Biochemist: The target is a thioesterase II family protein from Lachnospiraceae.

Target sequence: MIKIIMFPYAGSMGYAYQKMISYFDKSKFTVHMIDLNGRGEHVDYDSYDTWDELISDVYAQVDEIINQNDDGYVLFGHSMGAKIVYDVYIKIKQKQNKSPMYVIFSGCKVHDTKNEYYKLIQKPQKDFEEEYINLGGIPEEVLADIDFKNYVFEIIKEDLRLLSQYKPKSKKITENVIILNGTNDDRSSISDWKHLCSKIFYRIYPGNHFFIFQHPDKVVNDICNIIEN

Starting nanobody, numbered sequentially along the chain: QVQLVESGGGLVQAGGSLRLSCAASESIKNFFNIGWFRQAPGPEREFVATILIGFKFTYYRNSVKGRFTISRDNAKNTVYLQMNNMKPEDTAVYYCAAGNSLGPKDSDDYDYWGQGTQVTVSS

Modelled complex:
């Protein structure tokens, strides 16, 4: 069994990847969802003060998962989740843990625009919400109830505040890397990725920032075909 | 198989209180939504209250806001409905339900249902 360890994007929890999870063959893969404080299994925990505190907590969850047995594992993150994946990978190498088979960056650039997350959360609330909703990742059930929408957007703002503290790093990834992007989303060139990654599989899909929910069957099939070859 | 068992129903005077319990056969953290519906004589189950387990967020039917409180105890795998200042209109069979949806108010968003417990409010 290969472990697929999935890392949340801003404002998400286990429901975020539900459309993808159903396409993994359960006879071959075990999906592990990481929960941030304030959600899922960690719903009763206080929010983090810093990005580094978030990464330390997430690494502890990953360390527990990868030490359950000798099964191989894959790190998957979309958007903010991809930034978490990279920093967790660095901790895995620092701690000399067993290396992942694959590292998957979805909906992520090598280098973010300076201050972009800070600038986003500083916008008037209506403008921030409209811009974020247009990314395509917010379930209709959230938008249908004003109080639930406001609650979820406070979580999104807190996650983006933490992400605004993210610092670019230059540690090269020597393991296999899968990069997934949508055609209608900002993305880095393969040349930019080669500065960070030795072995790259690149796939692009029609769609916005949340192409993973527009083509979940195709995305999962491509991931599995790469891993299983 | 998931089982939900309601308890705490009975007869109460108007203005009184009851607490319903819904014990799950597995960890309630395995669900997205757990809630209460009720059915008086008539064709449809009526939404009462829901808690979204992975969030600190609750929904209430407008007619019960301020009188009813839904809560959970993860250690006991139990969800509670505290019903205060009860009215004859609250008389119904109360059902616990659980699912894997963020939709709180539609019975179709719930996959597992308890057997129901009778609540009767006398005037």
């Amino acid at each position: 069994m290969i472990k697929i360890i999935m890392f949340p994007y801003a404002g998400s929890m286990g429901y975020a990847y539900q459309k993808m999870i159903s396409y993994f063959d359960k006879s071959k893969f075990t999906v592990h969802m990481i929960d941030l404080n304030g959600r899922g299994e960690h719903v009763d925990y206080d929010s983090y003060d810093t990005w580094d505190e978030l990464i330390s907590d997430v690494y502890a969850q990953v360390d527990e998962i990868i030490n359950q047995n000798d099964d191989g594992y894959v790190l998957f993150g979309h958007s903010m989740g991809a930034k978490i994946v990279y920093d967790v990978y660095i901790k895995i190498k620092q701690k000399q843990n067993k290396s992942p088979m694959y590292v998957i960056f979805s909906g992520c650039k090598v280098h973010d625009t300076k201050n972009e997350y800070y600038k986003l959360i500083q916008k008037p609330q209506k403008d921030f919400e409209e811009e974020y909703i247009n990314l395509g990742g917010i379930p209709e059930e959230v938008l249908a109830d004003i109080d639930f929408k406001n609650y979820v957007f406070e979580i999104i703002k807190e996650d983006l505040r933490l992400l605004s503290q993210y610092k670019p790093k230059s540690k090269k990834i020597t393991e296999n890397v899968i990069i997934l992007n949508g055609t209608n989303d900002d993305r880095s060139s393969i040349s930019d990725w080669k500065h960070l990654c030795s072995k790259i599989f690149y796939r692009i899909y029609p769609g916005n920032h949340f192409f993973i929910f527009q083509h979940p069957d195709k995305v999962v099939n491509d991931i599995c075909n790469i891993i299983e070859n | 198989q998931v089982q939900l068992v309601e308890s705490g129903g009975g007869l109460v005077q108007a203005g009184g209180s009851l607490r319903l319990s819904c014990a799950a056969s597995e960890s309630i953290k395995n669900f997205f939504n757990i809630g209460w519906f009720r059915q008086a004589p008539g064709p449809e189950r009526e939404f009462v209250a829901t808690i979204l387990i992975g969030f600190k967020f609750t929904y209430y039917r407008n007619s019960v806001k301020g009188r009813f409180t839904i809560s959970r105890d993860n250690a006991k795998n139990t969800v509670y409905l505290q019903m205060n200042n009860m009215k004859p209109e609250d008389t119904a069979v109360y059902y616990c339900a659980a699912g894997n949806s963020l939709g709180p108010k539609d019975s179709d968003d719930y996959d597992y249902w308890g057997q129901g417990t009778q609540v009767t409010v006398s005037s």

The structures and binding outcomes we discuss all come from computer prediction, not measurement.

The first design replaces K with E at binder position 56, in CDR2, and L with F at 102, in CDR3. K56 lies against target V43 and D44, and its backbone hydrogen-bonds to Y151. L102 touches target Y15, P139, E141 and F148. Is predicted binding up, down or flat?

Structural biologist: Down, so the starting design remains the incumbent. E56 still touches target V43 but brings a negative charge close to D44. F102 keeps E141 and F148 and gains V142, but loses Y15 and P139. Either the repulsion or the shifted packing could be responsible.

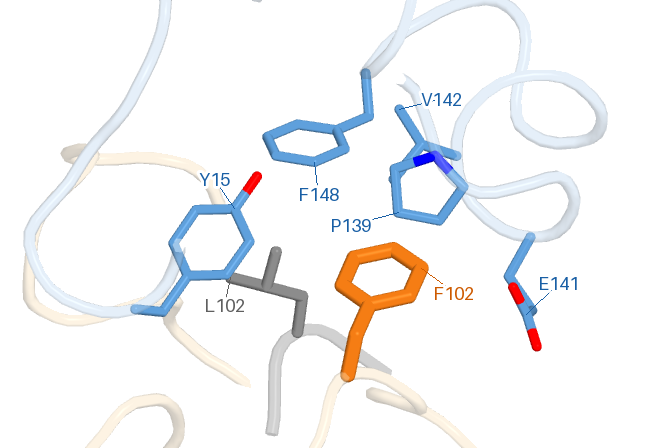
L to F at position 102 near target Y15, P139, E141, V142 and F148, with the old side chain gray, the new one orange and target residues blue. Each close-up shows one of several predicted models, with close polar atoms joined by dashes; the text follows the consensus of the predictions, so the two can differ.

Biochemist: Next is F to V at position 32, in CDR1, where the ring rests on target Y15. I'm curious whether the model has the target bound more firmly than with the incumbent.

Structural biologist: No, about as firmly, and F32 stays. Valine still reaches target Y15, though binder F55 loses touch with target I155. A smaller hydrophobic group seems sufficient here.

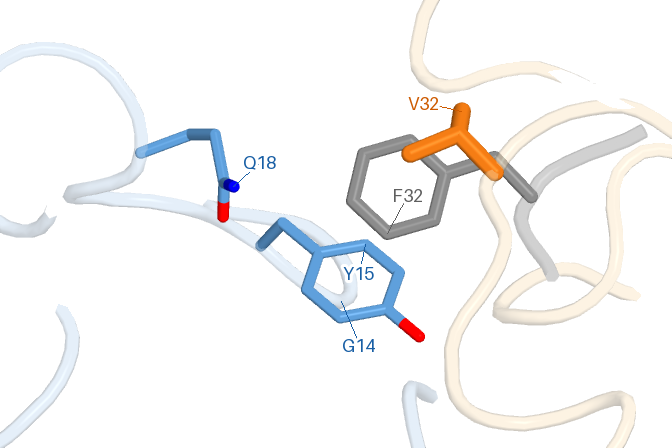
F to V at position 32, with target G14, Y15 and Q18.

Biochemist: Take K to S at position 29, in CDR1, with F to M at 55, in CDR2. K29 grazes target E41, while F55 sits among target M13, Y15, F148, Y151 and I155. Any predicted binding benefit?

Structural biologist: Yes, and this becomes the incumbent. S29 also just grazes target E41, and M55 keeps all the ring's partners except I155. Flexible methionine may fit this hydrophobic cluster more comfortably, but I can't separate its effect from the serine's.

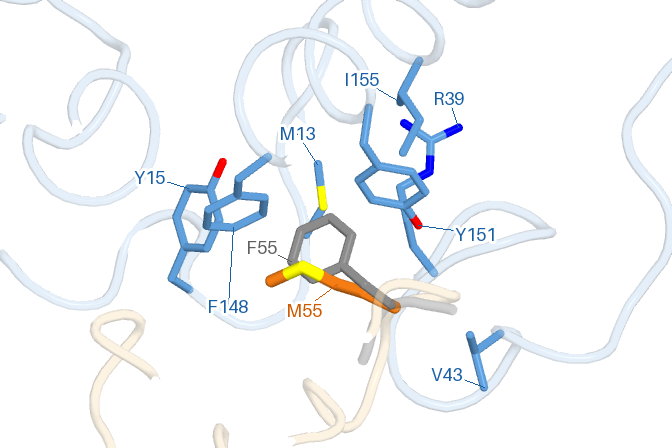
F to M at position 55, with target residues including M13, Y15, F148, Y151 and I155.

Biochemist: In this incumbent, binder K56 touches target V43 and keeps its backbone hydrogen bond to Y151. How does K to W at position 56 affect the computed thermodynamic favourability of binding?

Structural biologist: It falls sharply, so lysine stays. The model can't place the binder with confidence, leaving no new contacts to interpret. Perhaps a broad, rigid indole doesn't fit where a slender lysine does.

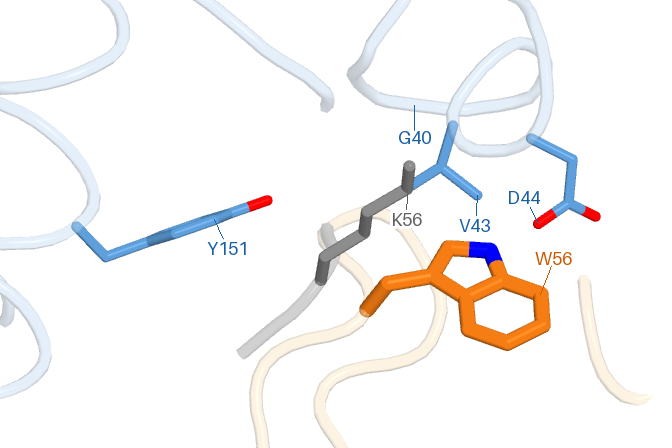
K to W at position 56, with target G40, V43, D44 and Y151.

Biochemist: Now S to R at position 29 and G to R at 54, in CDR2. S29 brushes target E41, and G54 shares a backbone-to-backbone hydrogen bond with target G40. Up, down or flat in the prediction?

Structural biologist: Flat, and neither is kept. R29 forms a salt bridge with target E41. R54 retains the G40 bond, bridges to D35 and E41, and hydrogen-bonds to G14 and Y15. Binder R72 and N74 also gain contacts with target V43 and D44, respectively. The cost of desolvating and ordering two arginines may cancel those gains.

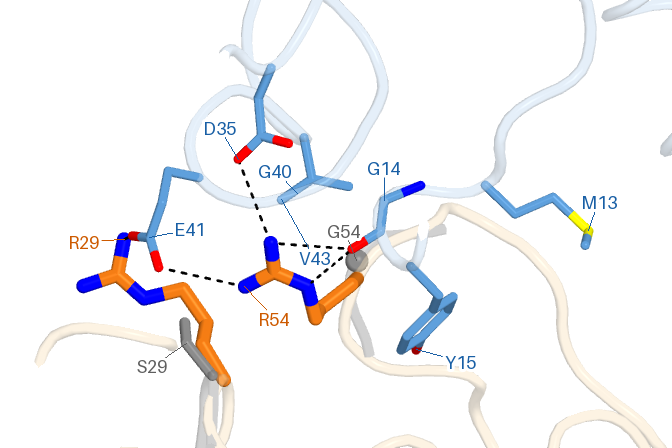
G to R at position 54 and S to R at 29, with target residues including G14, Y15, D35, G40 and E41.

Biochemist: Binder P104, in CDR3, has no lasting contact with the target. Would you expect a firmer hold than the incumbent's after P to G at position 104?

Structural biologist: Yes, the predicted hold is firmer, making this the incumbent. Glycine makes no lasting contact either, and binder Y59 loses target F148, so the contacts don't explain the gain. Removing proline's backbone constraint may let the loop settle better.

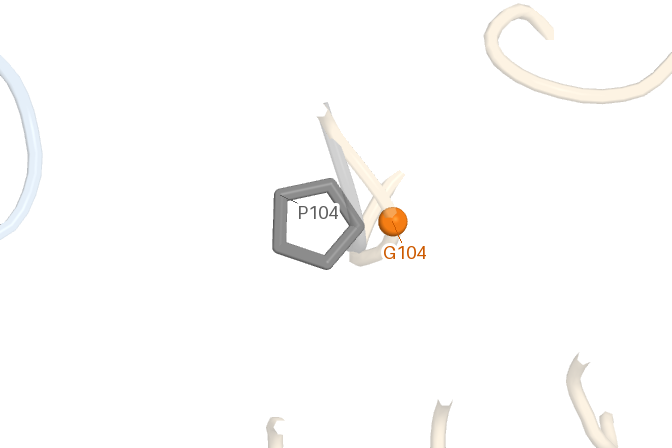
P to G at position 104, with no target residue near enough to draw.

Biochemist: What about G to A at position 54 with L to T at 102? G54 has its backbone bond to target G40, and L102 currently touches target Y15, P139 and E141. Does the model show any benefit?

Structural biologist: None. The pair is a large predicted liability and is dropped. A54 keeps the G40 bond. T102 contacts target M13, Y15, E141 and F148 and hydrogen-bonds to E141, but loses P139. Binder Y59 regains target F148, while M55 loses target Y15. Disturbed hydrophobic packing may outweigh the new bond, though either replacement could be responsible.

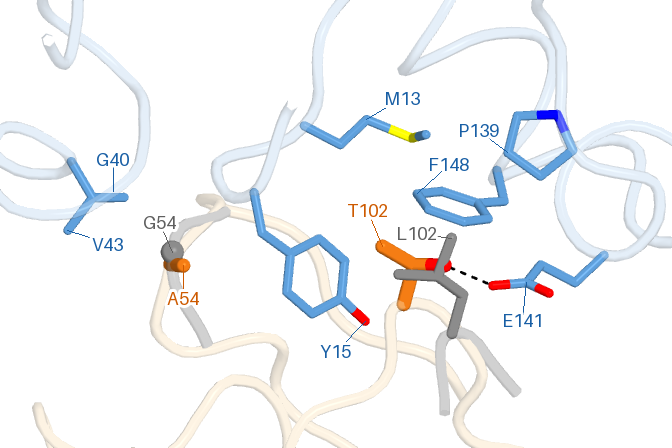
L to T at position 102 and G to A at 54, with target residues including M13, Y15, G40, P139, E141 and F148.

Biochemist: From the same starting contacts, take G to L at position 54 and L to Q at 102. What happens to the computed favourability of binding?

Structural biologist: It drops steeply, and the incumbent stands. L54 lies against target G14 and G40 with the backbone bond intact, but Q102 touches only Y15. A polar amide probably replaces leucine's packing poorly, although position 54 may contribute too.

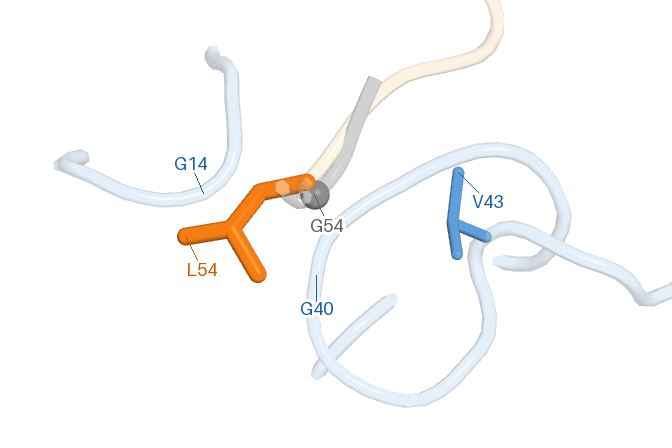
G to L at position 54, with target G14, G40 and V43.

Biochemist: Next come L to F at position 52, in CDR2, and D to K at 106, in CDR3. L52 leans on target F148, and D106 has no persistent target partner. Is modelled binding up, down or flat?

Structural biologist: Up, and both enter the incumbent. F52 only skims target F148, K106 finds no persistent partner, and binder F32 gains target G14. Those contacts explain little. Trading a negative charge for a positive one may suit a site with acids such as target E141, D145 and D147, but neither replacement is tested alone.

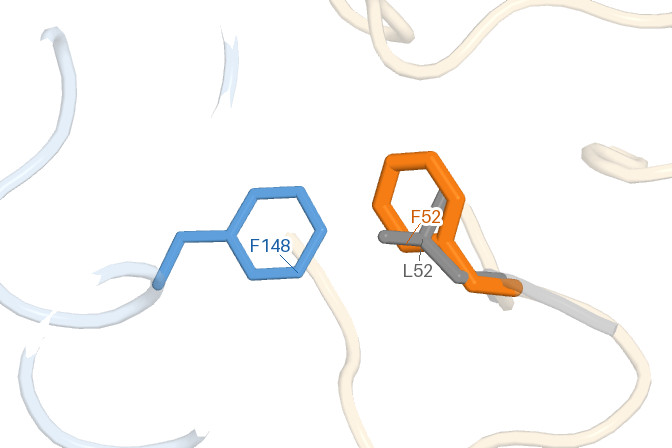
L to F at position 52, with target F148.

Biochemist: Consider G to Y at position 54 by itself, where glycine bonds to the backbone of target G40. Is the target predicted to be held more firmly than by the incumbent?

Structural biologist: No, less firmly, so glycine stays. Tyrosine preserves the bond and adds contact with target G14 and G40. Its ring may be awkward so close to the target's backbone, but the contacts show no obvious cause.

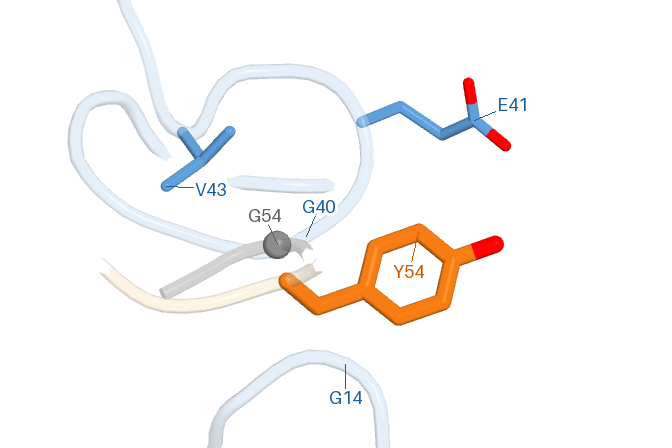
G to Y at position 54, with target G14, G40, E41 and V43.

Biochemist: And G to T at position 54, replacing that same G40-bonded glycine? Any computed benefit?

Structural biologist: None, it's a predicted liability and isn't kept. Threonine retains the G40 bond and adds one to the backbone of target M13. Size alone can't explain this position, since arginine is tolerated alongside R29. Perhaps side chains carry a conformational cost here, which the arginines' salt bridges repay.

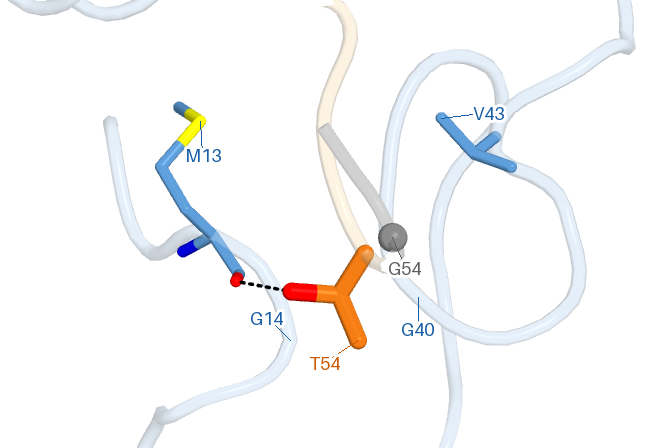
G to T at position 54, with target M13, G14, G40 and V43.

Biochemist: Now F to W at position 52 and M to Y at 55. F52 skims target F148, and M55 nestles among target M13, Y15, F148 and Y151. How does the predicted favourability of binding respond?

Structural biologist: It goes down a long way, and both are discarded. W52 rests against target F148. Y55 loses Y15, reaches R39 and I155, and hydrogen-bonds to the backbone of G11, while binder K56 gains target D44. Two enlarged side chains may crowd the area around F148, or burying the hydroxyl may be costly.

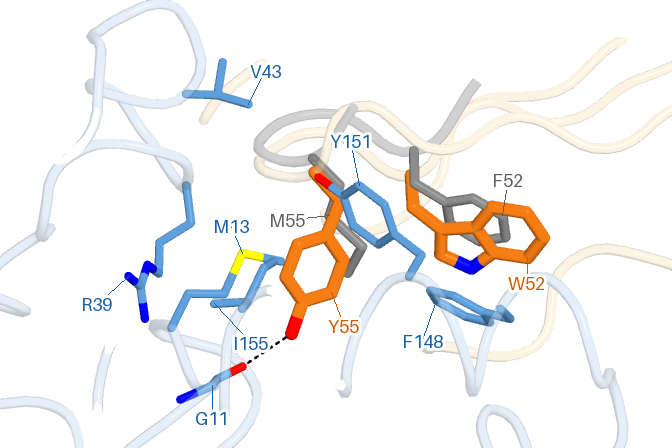
M to Y at position 55 and F to W at 52, with target residues including G11, M13, R39, F148, Y151 and I155.

Biochemist: Binder D108, in CDR3, doesn't consistently touch the target. After D to E at position 108, is predicted binding up, down or flat?

Structural biologist: Flat, so aspartate stays. Glutamate keeps the charge and likewise stays clear of the target, which probably leaves the interface much as it is.

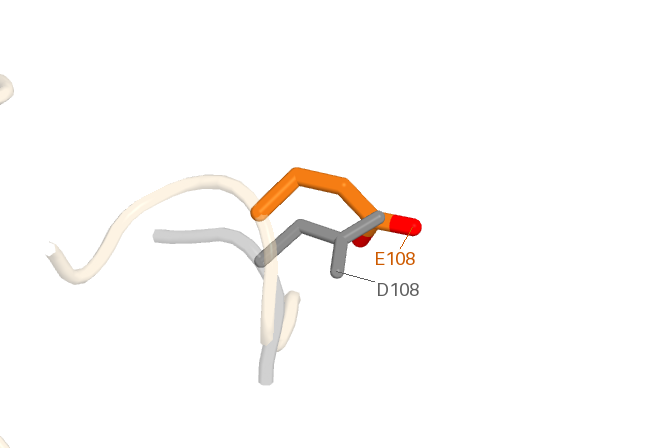
D to E at position 108, with no target residue near enough to draw.

Biochemist: Take Y to T at position 59, in CDR2, and G to Y at 103, in CDR3. Y59 lies against target D145, and G103 just brushes target E141. I'm curious whether the modelled grip is firmer than the incumbent's.

Structural biologist: No, the modelled grip is weaker, and the incumbent stands. Y103 rests on target E141, but T59 has no regular target contact. The new ring may not compensate for the lost one, or CDR3 may need glycine's flexibility.

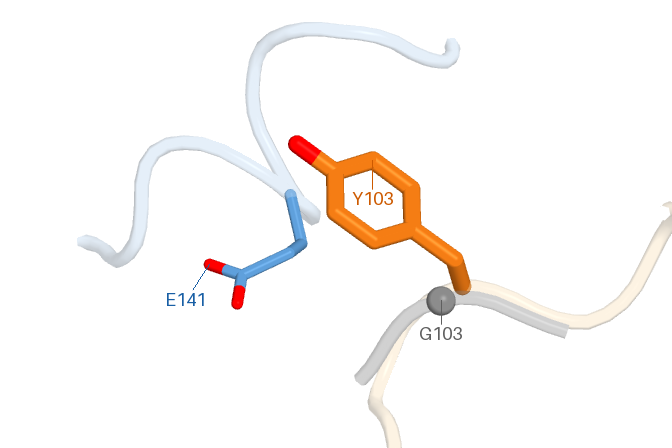
G to Y at position 103, with target E141.

Biochemist: What about M to L at position 55, where methionine touches target M13, Y15, F148 and Y151? Any predicted benefit?

Structural biologist: No benefit, no harm, and methionine stays. Leucine keeps those partners except Y15, and binder F32 loses target G14. A medium-sized hydrophobic side chain seems to matter more than the sulfur.

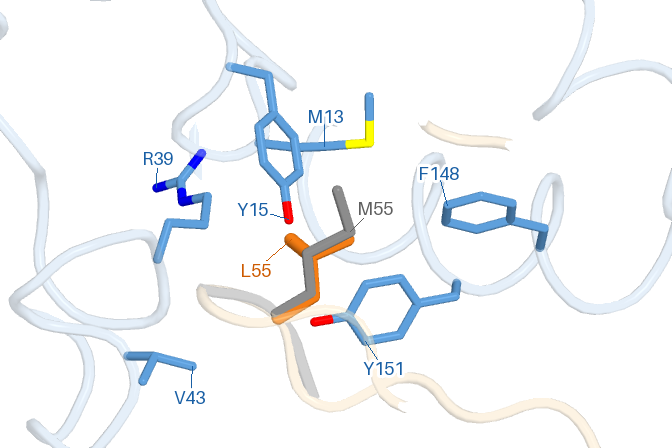
M to L at position 55, with target residues including M13, Y15, F148 and Y151.

Biochemist: Then Y to D at position 59, where the ring meets target D145. How is the computed favourability of binding affected?

Structural biologist: It goes down, so tyrosine stays. Aspartate gives up the ring's contact and sits near the like charge of target D145. Repulsion probably adds to the lost packing, which the threonine design also suffers.

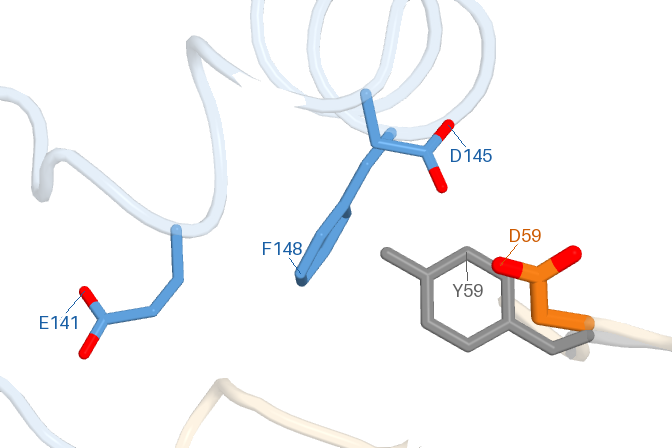
Y to D at position 59, with target E141, D145 and F148.

Biochemist: Binder L102 now touches target Y15, P139, E141 and F148. After L to D at position 102, is predicted binding up, down or flat?

Structural biologist: Far down, and leucine stays. Aspartate keeps P139 and E141 but loses both aromatic partners and puts a negative charge beside E141. Binder F32 also loses target G14, and M55 loses target Y15. Repulsion and lost hydrophobic packing likely act together.

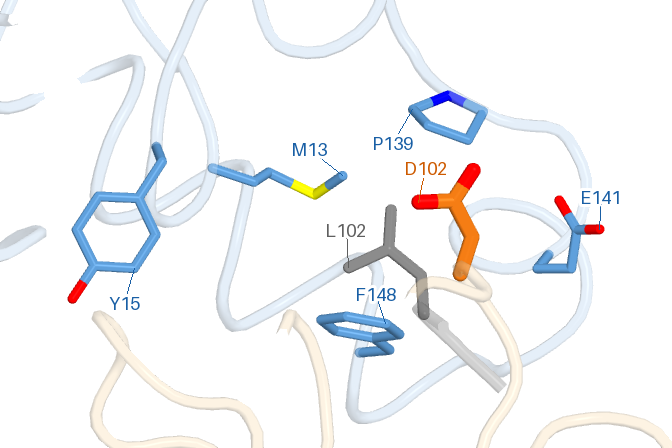
L to D at position 102, with target M13, Y15, P139, E141 and F148.

Biochemist: Which design comes out best, and what does this target want?

Structural biologist: The best carries K to S at 29, L to F at 52, F to M at 55, P to G at 104 and D to K at 106. It is predicted to bind far better than the start, with a confidently modelled interface.

Its sequence is: QVQLVESGGGLVQAGGSLRLSCAASESISNFFNIGWFRQAPGPEREFVATIFIGMKFTYYRNSVKGRFTISRDNAKNTVYLQMNNMKPEDTAVYYCAAGNSLGGKKSDDYDYWGQGTQVTVSS

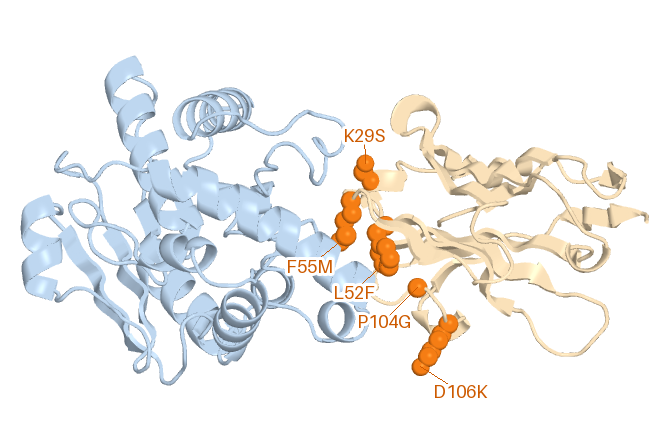
The final complex, with the target pale blue, the binder pale orange and side chains that differ from the start as orange spheres.

Structural biologist: The predictions favor a hydrophobic centre, with methionine or leucine at binder position 55 against target M13, F148 and Y151, and leucine at 102 against target Y15, P139, E141 and F148. Binder F57, never varied, covers target D147, F148 and Y151. Position 32 meets target Y15 and accepts phenylalanine or valine. They also favor glycine at 54 bonded to target G40, lysine at 56 beside target V43, tyrosine at 59 against target D145, and glycine over proline at 104.

At the edges, binder R72 and K105 form salt bridges with target D44 and D145, respectively, though extra arginines at 29 and 54 bring no predicted gain. The predictions argue against negative charges facing the target's acids, especially at 59 and 102 and possibly at 56. They also disfavor tryptophan at 56, tyrosine or threonine at 54, and enlarging 52 and 55 together, even where that adds contacts.